Target, a xylose isomerase-like TIM barrel domain protein from Halieaceae: MKVRIGVDMRLWGDSIGVGHLPQLEMLAFLGYEGVAVPLAGQGLSELKLLRVALTDLDLVPLATTIIPAEFNPIDASERVRKRAVDYLKQRVDEAVELGSEVLCGGLFQAQGQLSGVPPTDREWDWSRRCLREVGEHAAGYGVKLGLEFQSRFDAHLVNTAAEAARMCREIDLDNVGVLYNTFHAHLEEFNPARALPAAGERLLMVHLSESHRGELGRGQVQWHETFATLDFLDYYGWLVVQALGVAAPGDADSAHIWRERFDSREQLCADAIGLVQQTLRLQRE

Starting design, a 91-residue minibinder: MKKKEVIKEARRLLRLIRKFEGLSPSQKLIIFQLYEEFLKKFKAGGPIEELIEILDRIMEIASSSDGDDDDDAEEVAKELYEVARALYRSR

Modelled complex:
Amino acid sequence: MKVRIGVDMRLWGDSIGVGHLPQLEMLAFLGYEGVAVPLAGQGLSELKLLRVALTDLDLVPLATTIIPAEFNPIDASERVRKRAVDYLKQRVDEAVELGSEVLCGGLFQAQGQLSGVPPTDREWDWSRRCLREVGEHAAGYGVKLGLEFQSRFDAHLVNTAAEAARMCREIDLDNVGVLYNTFHAHLEEFNPARALPAAGERLLMVHLSESHRGELGRGQVQWHETFATLDFLDYYGWLVVQALGVAAPGDADSAHIWRERFDSREQLCADAIGLVQQTLRLQRE
Amino acid sequence: MKKKEVIKEARRLLRLIRKFEGLSPSQKLIIFQLYEEFLKKFKAGGPIEELIEILDRIMEIASSSDGDDDDDAEEVAKELYEVARALYRSR
């Protein structure tokens, strides 16, 4: 496998900008090649400034987003679903301004909107149609969509790699693929050896997140099997370290992290890239 | 404007350490934090003795690396000397 190692800036909060230059400098120094940036309607001039800073540091931007409840693509109201299409198209436009070739996340529904019953064929079809419209818009700008299947506690429509791959196939666009997040897979999949191949040729990106969303290697995610399976698949793409701390004041606490499972954000990032690099070296031997 | 020379050499040092494969990411993190402390104290006009102590701590970490990285460690040591020299010239 041939991979680039990134880190998710949500570790520092939901609003990332040039004020995070010290953290970005540290991440580049530690050997990270890219950063995932959460998008939620930042000003375009702020994103342009952030893009310049990332370019100066040789950090590739990777855009992510979380859909809030009022823009749910699977809402019973057609008016809400149309607003969801517009919401996601705006996130694509922001990704373009940032210089990201991707927009990733649980793009198939608003996070945390659980009906209490099994997902319906109508919800599936509404999401598929929304994502086809957004995907056609993204394709015009060279942006790929990464569908992050999520645990049953965050979403009910798409919970597994196989389901995400099925959604991608039914959308039927070349620029729509699967984001495999090891935290979500840990909760929903039997094991990495079955789950990763189920994404198939649609595997676009991998996020590396521990079972407690903190320090990688000190939880229950099956790291060795995950990397061995990625190597077997000859994966070519990003490995993005994702850890989450307590939400900053004023940020939405979408992950419900109230106890940090790391000593410091800086040490977490150093240890995480060390773990990834060591694991990659051991696979080559 | 001797301050610019110190900052220039300190940035060169950081680039050399970034490429130094004999250092673990944790060692690089410690060096990065020492580098930030150095720049902050330097810009505030801090005592030269404290600035030299920070450079010595970076040298100690770079010299403790293991394996076949003697060329990298030597290159870092030479650049640490250049930072120190620029520092003395700035005062």

The site is a helical surface of the target, with E25, M26, A28 and F29 on one side and E266, Q267, A270, D271, I273 and G274 on the other. Binder L14, I17 and R18 on helix 1 and K28 and F32 on helix 2 gather around target F29, and R18 also hydrogen-bonds to the backbone of target A28. Binder P25, S26 and L29, on helix 2, reach the other side. All structures and binding effects here come from computation, with no laboratory measurement behind them.

Each candidate mutates the baseline, the best binder so far.

## Candidate 1

With F32->W, E74->A and L80->A, predicted binding goes up. Binder W32 lies against target E25, M26 and F29, as the phenylalanine did, and its larger ring may cover this patch more fully. Positions 74 and 80, on helix 4, have no lasting target contact before or after.

Binder R11 gains a salt bridge to target E25, K28 reaches target L30, and I31 meets target F29. Binder S26 loses its hydrogen bond to target D271, and L29 leaves target M26. The tryptophan is a plausible cause of the gain, but it is not tested alone. All three mutations enter the baseline.

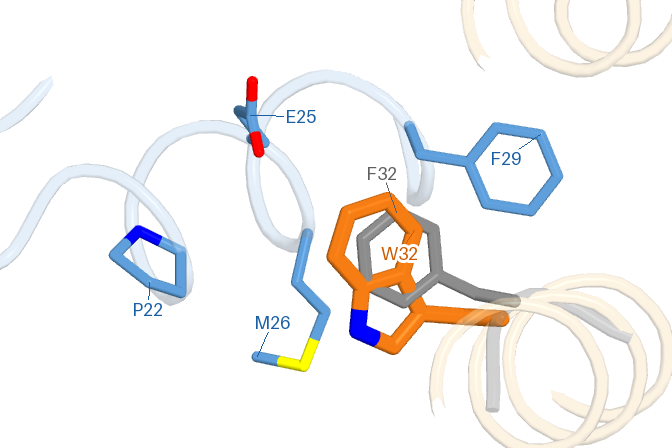
F32->W beside target P22, E25, M26 and F29, with the old side chain gray, the new one orange and target residues blue. Throughout, dashed lines are the polar contacts of just the one model drawn; the text goes by what most predictions agree on, which may be fewer bonds.

## Candidate 2

Carrying P25->L, S26->N and E82->R, the modelled complex appears far less stable than the baseline. Binder P25 rests on target A270, I273 and G274, whereas leucine keeps only I273. Alanine and glycine offer a shallow surface that may suit a compact ring better than a projecting branch.

Binder N26 hydrogen-bonds to target Q267, where serine only grazed D271, and R82 stays clear of the target. Binder R15 gains a salt bridge to target D56, while K28 loses target L30. The baseline stands.

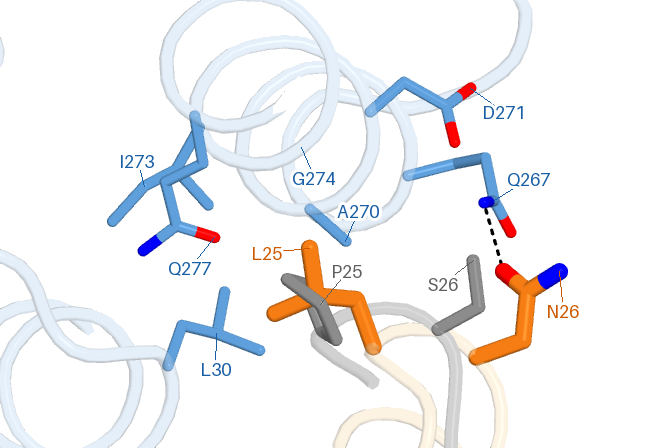
P25->L and S26->N near target Q267, A270, D271, I273 and G274.

## Candidate 3

The R11->V, L14->E, L29->W variant is predicted to bind much worse and is dropped. Binder V11 cannot form the salt bridge to target E25. E14 still touches target F29, but puts a carboxylate against an aromatic face.

Binder W29 keeps target E266, Q267 and A270, adds M26 and L30, and hydrogen-bonds to Q267. Meanwhile binder P25 loses target A270 and K28 loses L30, so the bulky ring may be displacing its neighbours.

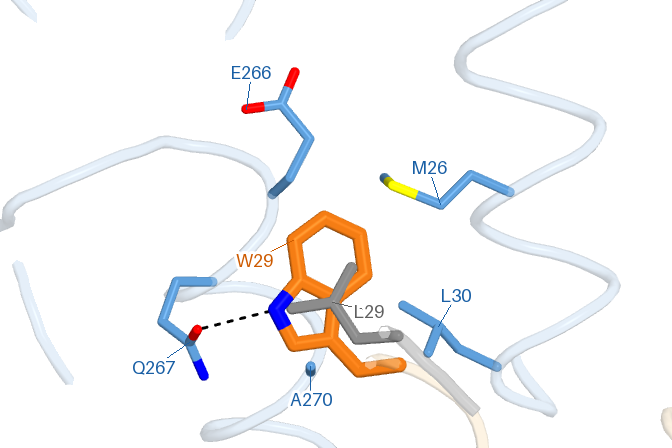
L29->W among target M26, L30, E266, Q267 and A270.

## Candidate 4

For R18->Q, P25->I and I31->F, expected binding falls sharply. Binder Q18 still touches target F29 and hydrogen-bonds to the backbone of A28 and now F29, though it no longer packs against A28. Binder I25 keeps target A270 and I273 but misses G274, as leucine did. Binder F31 lacks the isoleucine's contact with target F29, and K28 loses target L30. Thinner packing on both sides may explain the result. The baseline is unchanged.

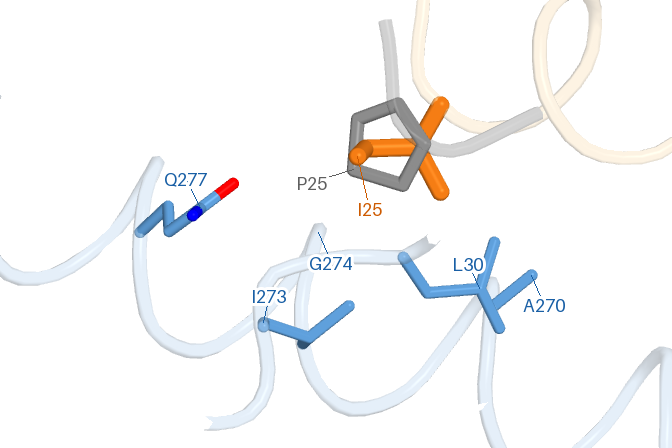
P25->I near target A270, I273 and G274.

## Candidate 5

L14->D, R18->E and I31->M give a large loss of predicted affinity. The variant has no reliable bound arrangement, so its contacts cannot be read. In the baseline all three positions touch target F29, and ringing that hydrophobic side chain with acids is probably costly. None is kept.

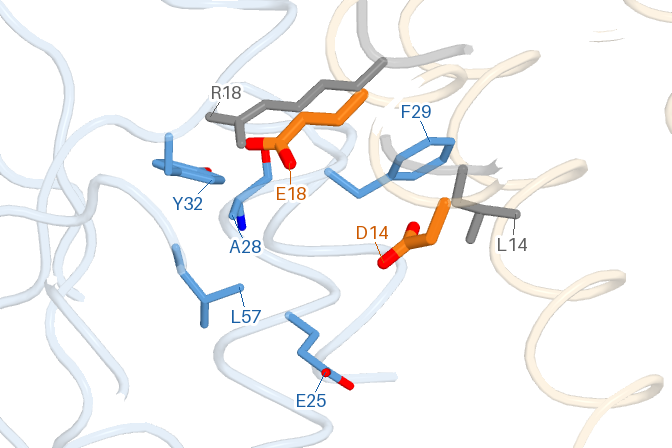
R18->E and L14->D, laid onto the baseline's pose, near target E25, A28 and F29.

## Candidate 6

In the R11->E, P25->L, K28->R variant, computed recognition of the target is far poorer than in the baseline, and the binder's placement is uncertain. Binder E11 would face target E25 with a like charge, and L25 removes the proline from target A270 and G274. R28 keeps the positive charge but brings a broader tip to target F29 and L30. Their effects cannot be separated, and the baseline stays.

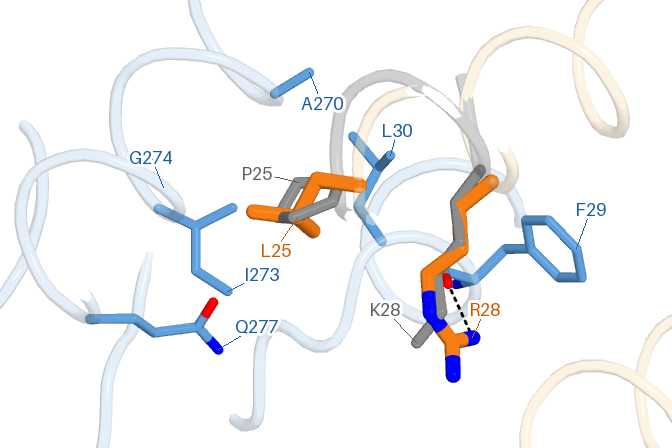
P25->L and K28->R near target F29, L30, A270, I273 and G274.

## Candidate 7

With I17->T, R18->K and P25->L, predicted binding drops steeply, leaving no dependable model of the complex. Threonine is smaller and more polar than the isoleucine that lay against target F29. Lysine keeps the charge at binder position 18 but has fewer ways to hydrogen-bond to target A28. The proline is also gone again, so no single mutation can be blamed. The variant is set aside.

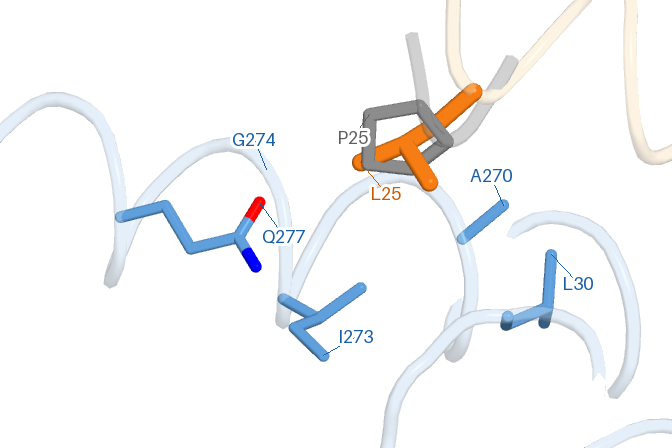
P25->L with target L30, A270, I273, G274 and Q277.

## Candidate 8

Carrying L14->R, K28->L and L29->E, the complex is predicted to be much less stable, and no trustworthy pose emerges. Binder R14 would put a charge beside target F29, while L28 shortens the side chain that spanned target F29 and L30. Binder E29 would bring an acid next to target E266, where leucine offered hydrocarbon, and repulsion is plausible. The baseline remains.

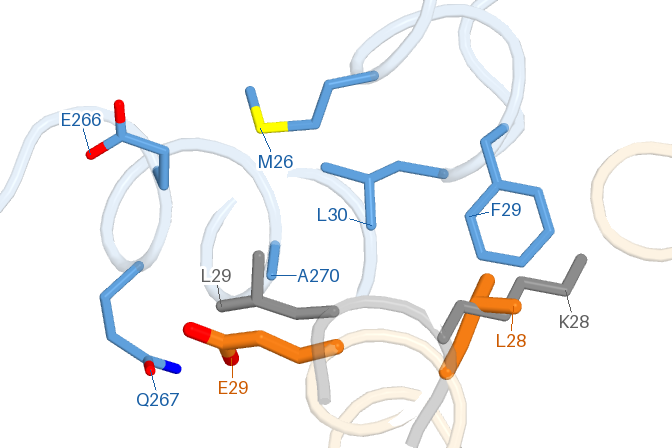
L29->E and K28->L, laid onto the baseline's pose, near target F29, L30, E266, Q267 and A270.

## Candidate 9

The R11->Y, L14->M, L29->Y variant is expected to bind far more weakly and is discarded. Binder Y11 only brushes target E25, without the salt bridge, and M14 keeps the contact with target F29. Binder Y29 adds target M26 and L30 to the leucine's partners.

As with tryptophan at 29, binder P25 loses target A270 and K28 loses L30. The repetition suggests that a large ring crowds this spot, although both variants also change positions 11 and 14.

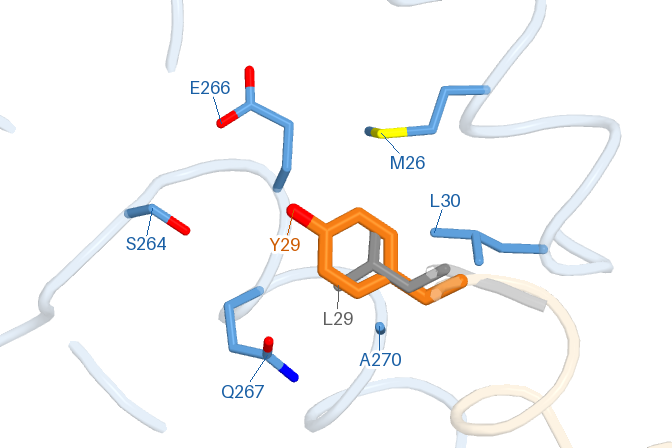
L29->Y among target M26, L30, E266, Q267 and A270.

## Candidate 10

For R18->N, L29->V and I31->Q, modelled binding is greatly reduced, and the binder finds no convincing position. Binder N18 and V29 are shorter than the residues they replace, and may fall short of target F29 and of E266, Q267 and A270, respectively. Q31 puts an amide where isoleucine touched target F29. Nothing is carried forward.

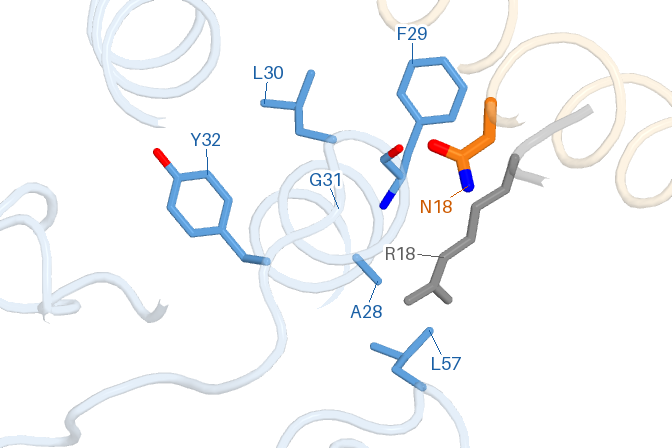
R18->N near target A28, F29, L30 and G31.

## Candidate 11

R11->Y, L14->F and K28->F bring a large predicted affinity loss, with the docking left unresolved. Binder position 11 gives up its salt bridge to target E25, and two rigid rings replace side chains that touched target F29. Aromatic rings can pair well, but these may lack the room. The baseline holds.

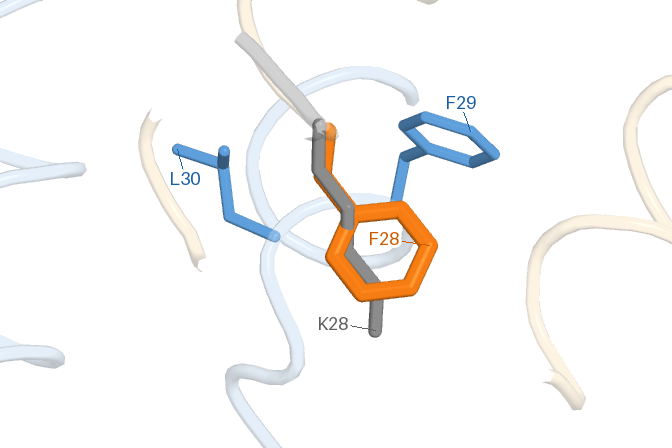
K28->F beside target F29 and L30.

## Candidate 12

In the K2->A, R18->K, A73->I variant, predicted recognition of the target improves over the baseline. Binder K18 still lies against target F29 but gives up both the packing and the backbone hydrogen bond with A28. Positions 2 and 73, on helices 1 and 4, have no persistent target contact before or after. Binder L29 regains target M26, while the R11 salt bridge and the K28 contact with target L30 disappear.

These contacts do not explain the gain, and an indirect effect on the binder's fold is only a possibility. Since R18->K is tolerated here, the loss in candidate 7 more likely involves I17->T or P25->L. All three mutations join the baseline.

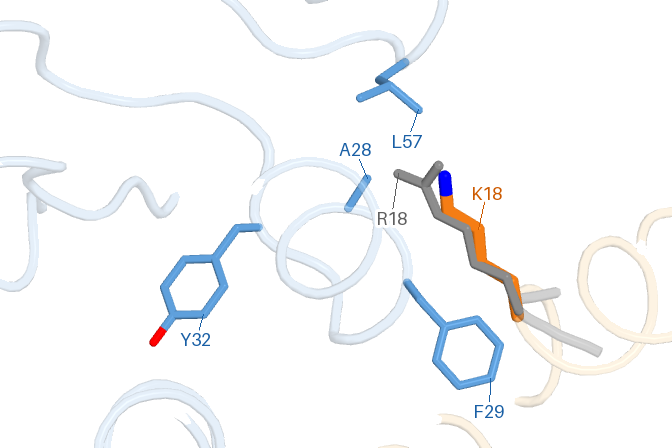
R18->K near target A28, F29, Y32 and L57.

## Candidate 13

With R15->K, P25->L and Q33->R, computed binding goes down heavily. Binder K15 and R33, at positions previously clear of the target, make only glancing contact, K15 with target D56 and R33 with S264 and Q267. Binder L25 again keeps I273 and loses A270 and G274, and L29 comes away from target M26 and A270. The R11 salt bridge to target E25 returns, but apparently cannot offset the lost packing. The baseline is retained.

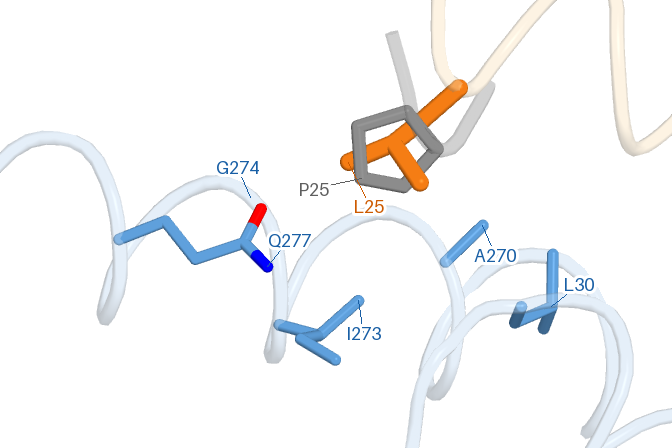
P25->L beside target A270, I273, G274 and Q277.

## Candidate 14

Carrying K8->R, L14->I and P25->L, the predicted complex is far less stable than the baseline and has no well-defined geometry. Binder position 8 had no regular target contact. I14 stays hydrophobic but moves the branch point of a side chain that met target F29. Replacing the proline is a likely contributor, given the earlier candidates, though it is not isolated. The variant is dropped.

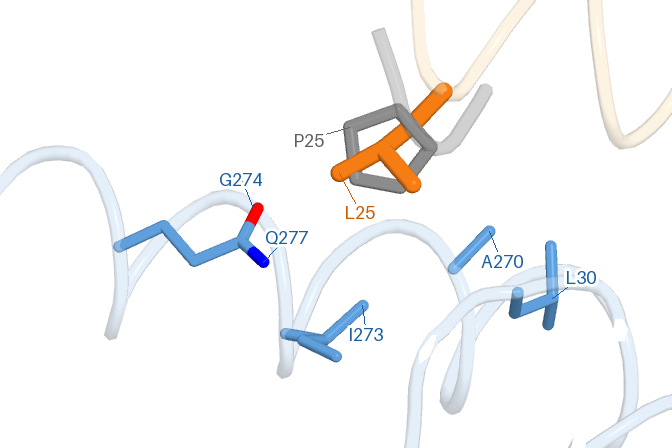
P25->L near target L30, A270, I273, G274 and Q277.

## The resulting design

The best design is candidate 12, which carries K2->A, R18->K, F32->W, A73->I, E74->A and L80->A. It is predicted to bind far better than the start, and its interface is modelled with confidence.

Final sequence: MAKKEVIKEARRLLRLIKKFEGLSPSQKLIIWQLYEEFLKKFKAGGPIEELIEILDRIMEIASSSDGDDDDDIAEVAKEAYEVARALYRSR

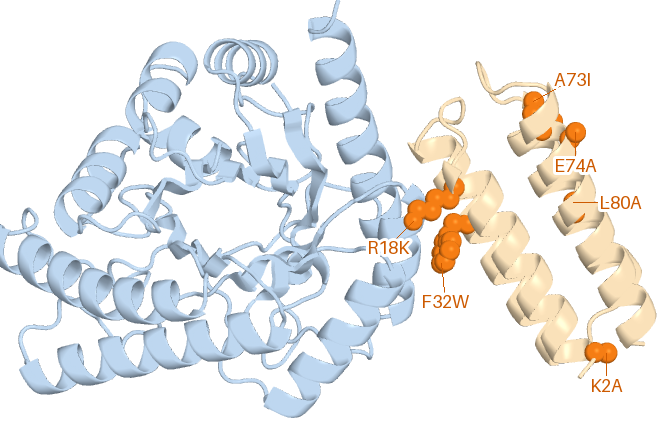
The whole final complex, with the target pale blue, the binder pale orange and side chains that differ from the start as orange spheres.

## What this target wants

The predictions favor enclosing target F29 in hydrocarbon, supplied by binder L14, I17 and I31, the long stems of K18 and K28, and W32, which also covers target E25 and M26. On the other side they favor compact P25 against target A270, I273 and G274, and medium-sized L29 against M26, E266, Q267 and A270. Binder S26 adds hydrogen bonds to target Q267 and D271. The best design manages without the R11 salt bridge or the backbone hydrogen bond from position 18.

The predictions disfavor leucine or isoleucine at binder position 25, aromatic, acidic or shorter residues at 29, and acids around target F29. Every variant that changes 14, 17, 28 or 31 also fares much worse. Because mutations always come in groups, these are patterns and not proven single-residue effects, but they suggest preserving the close fit of helices 1 and 2 over adding bulk or charge to reach new partners.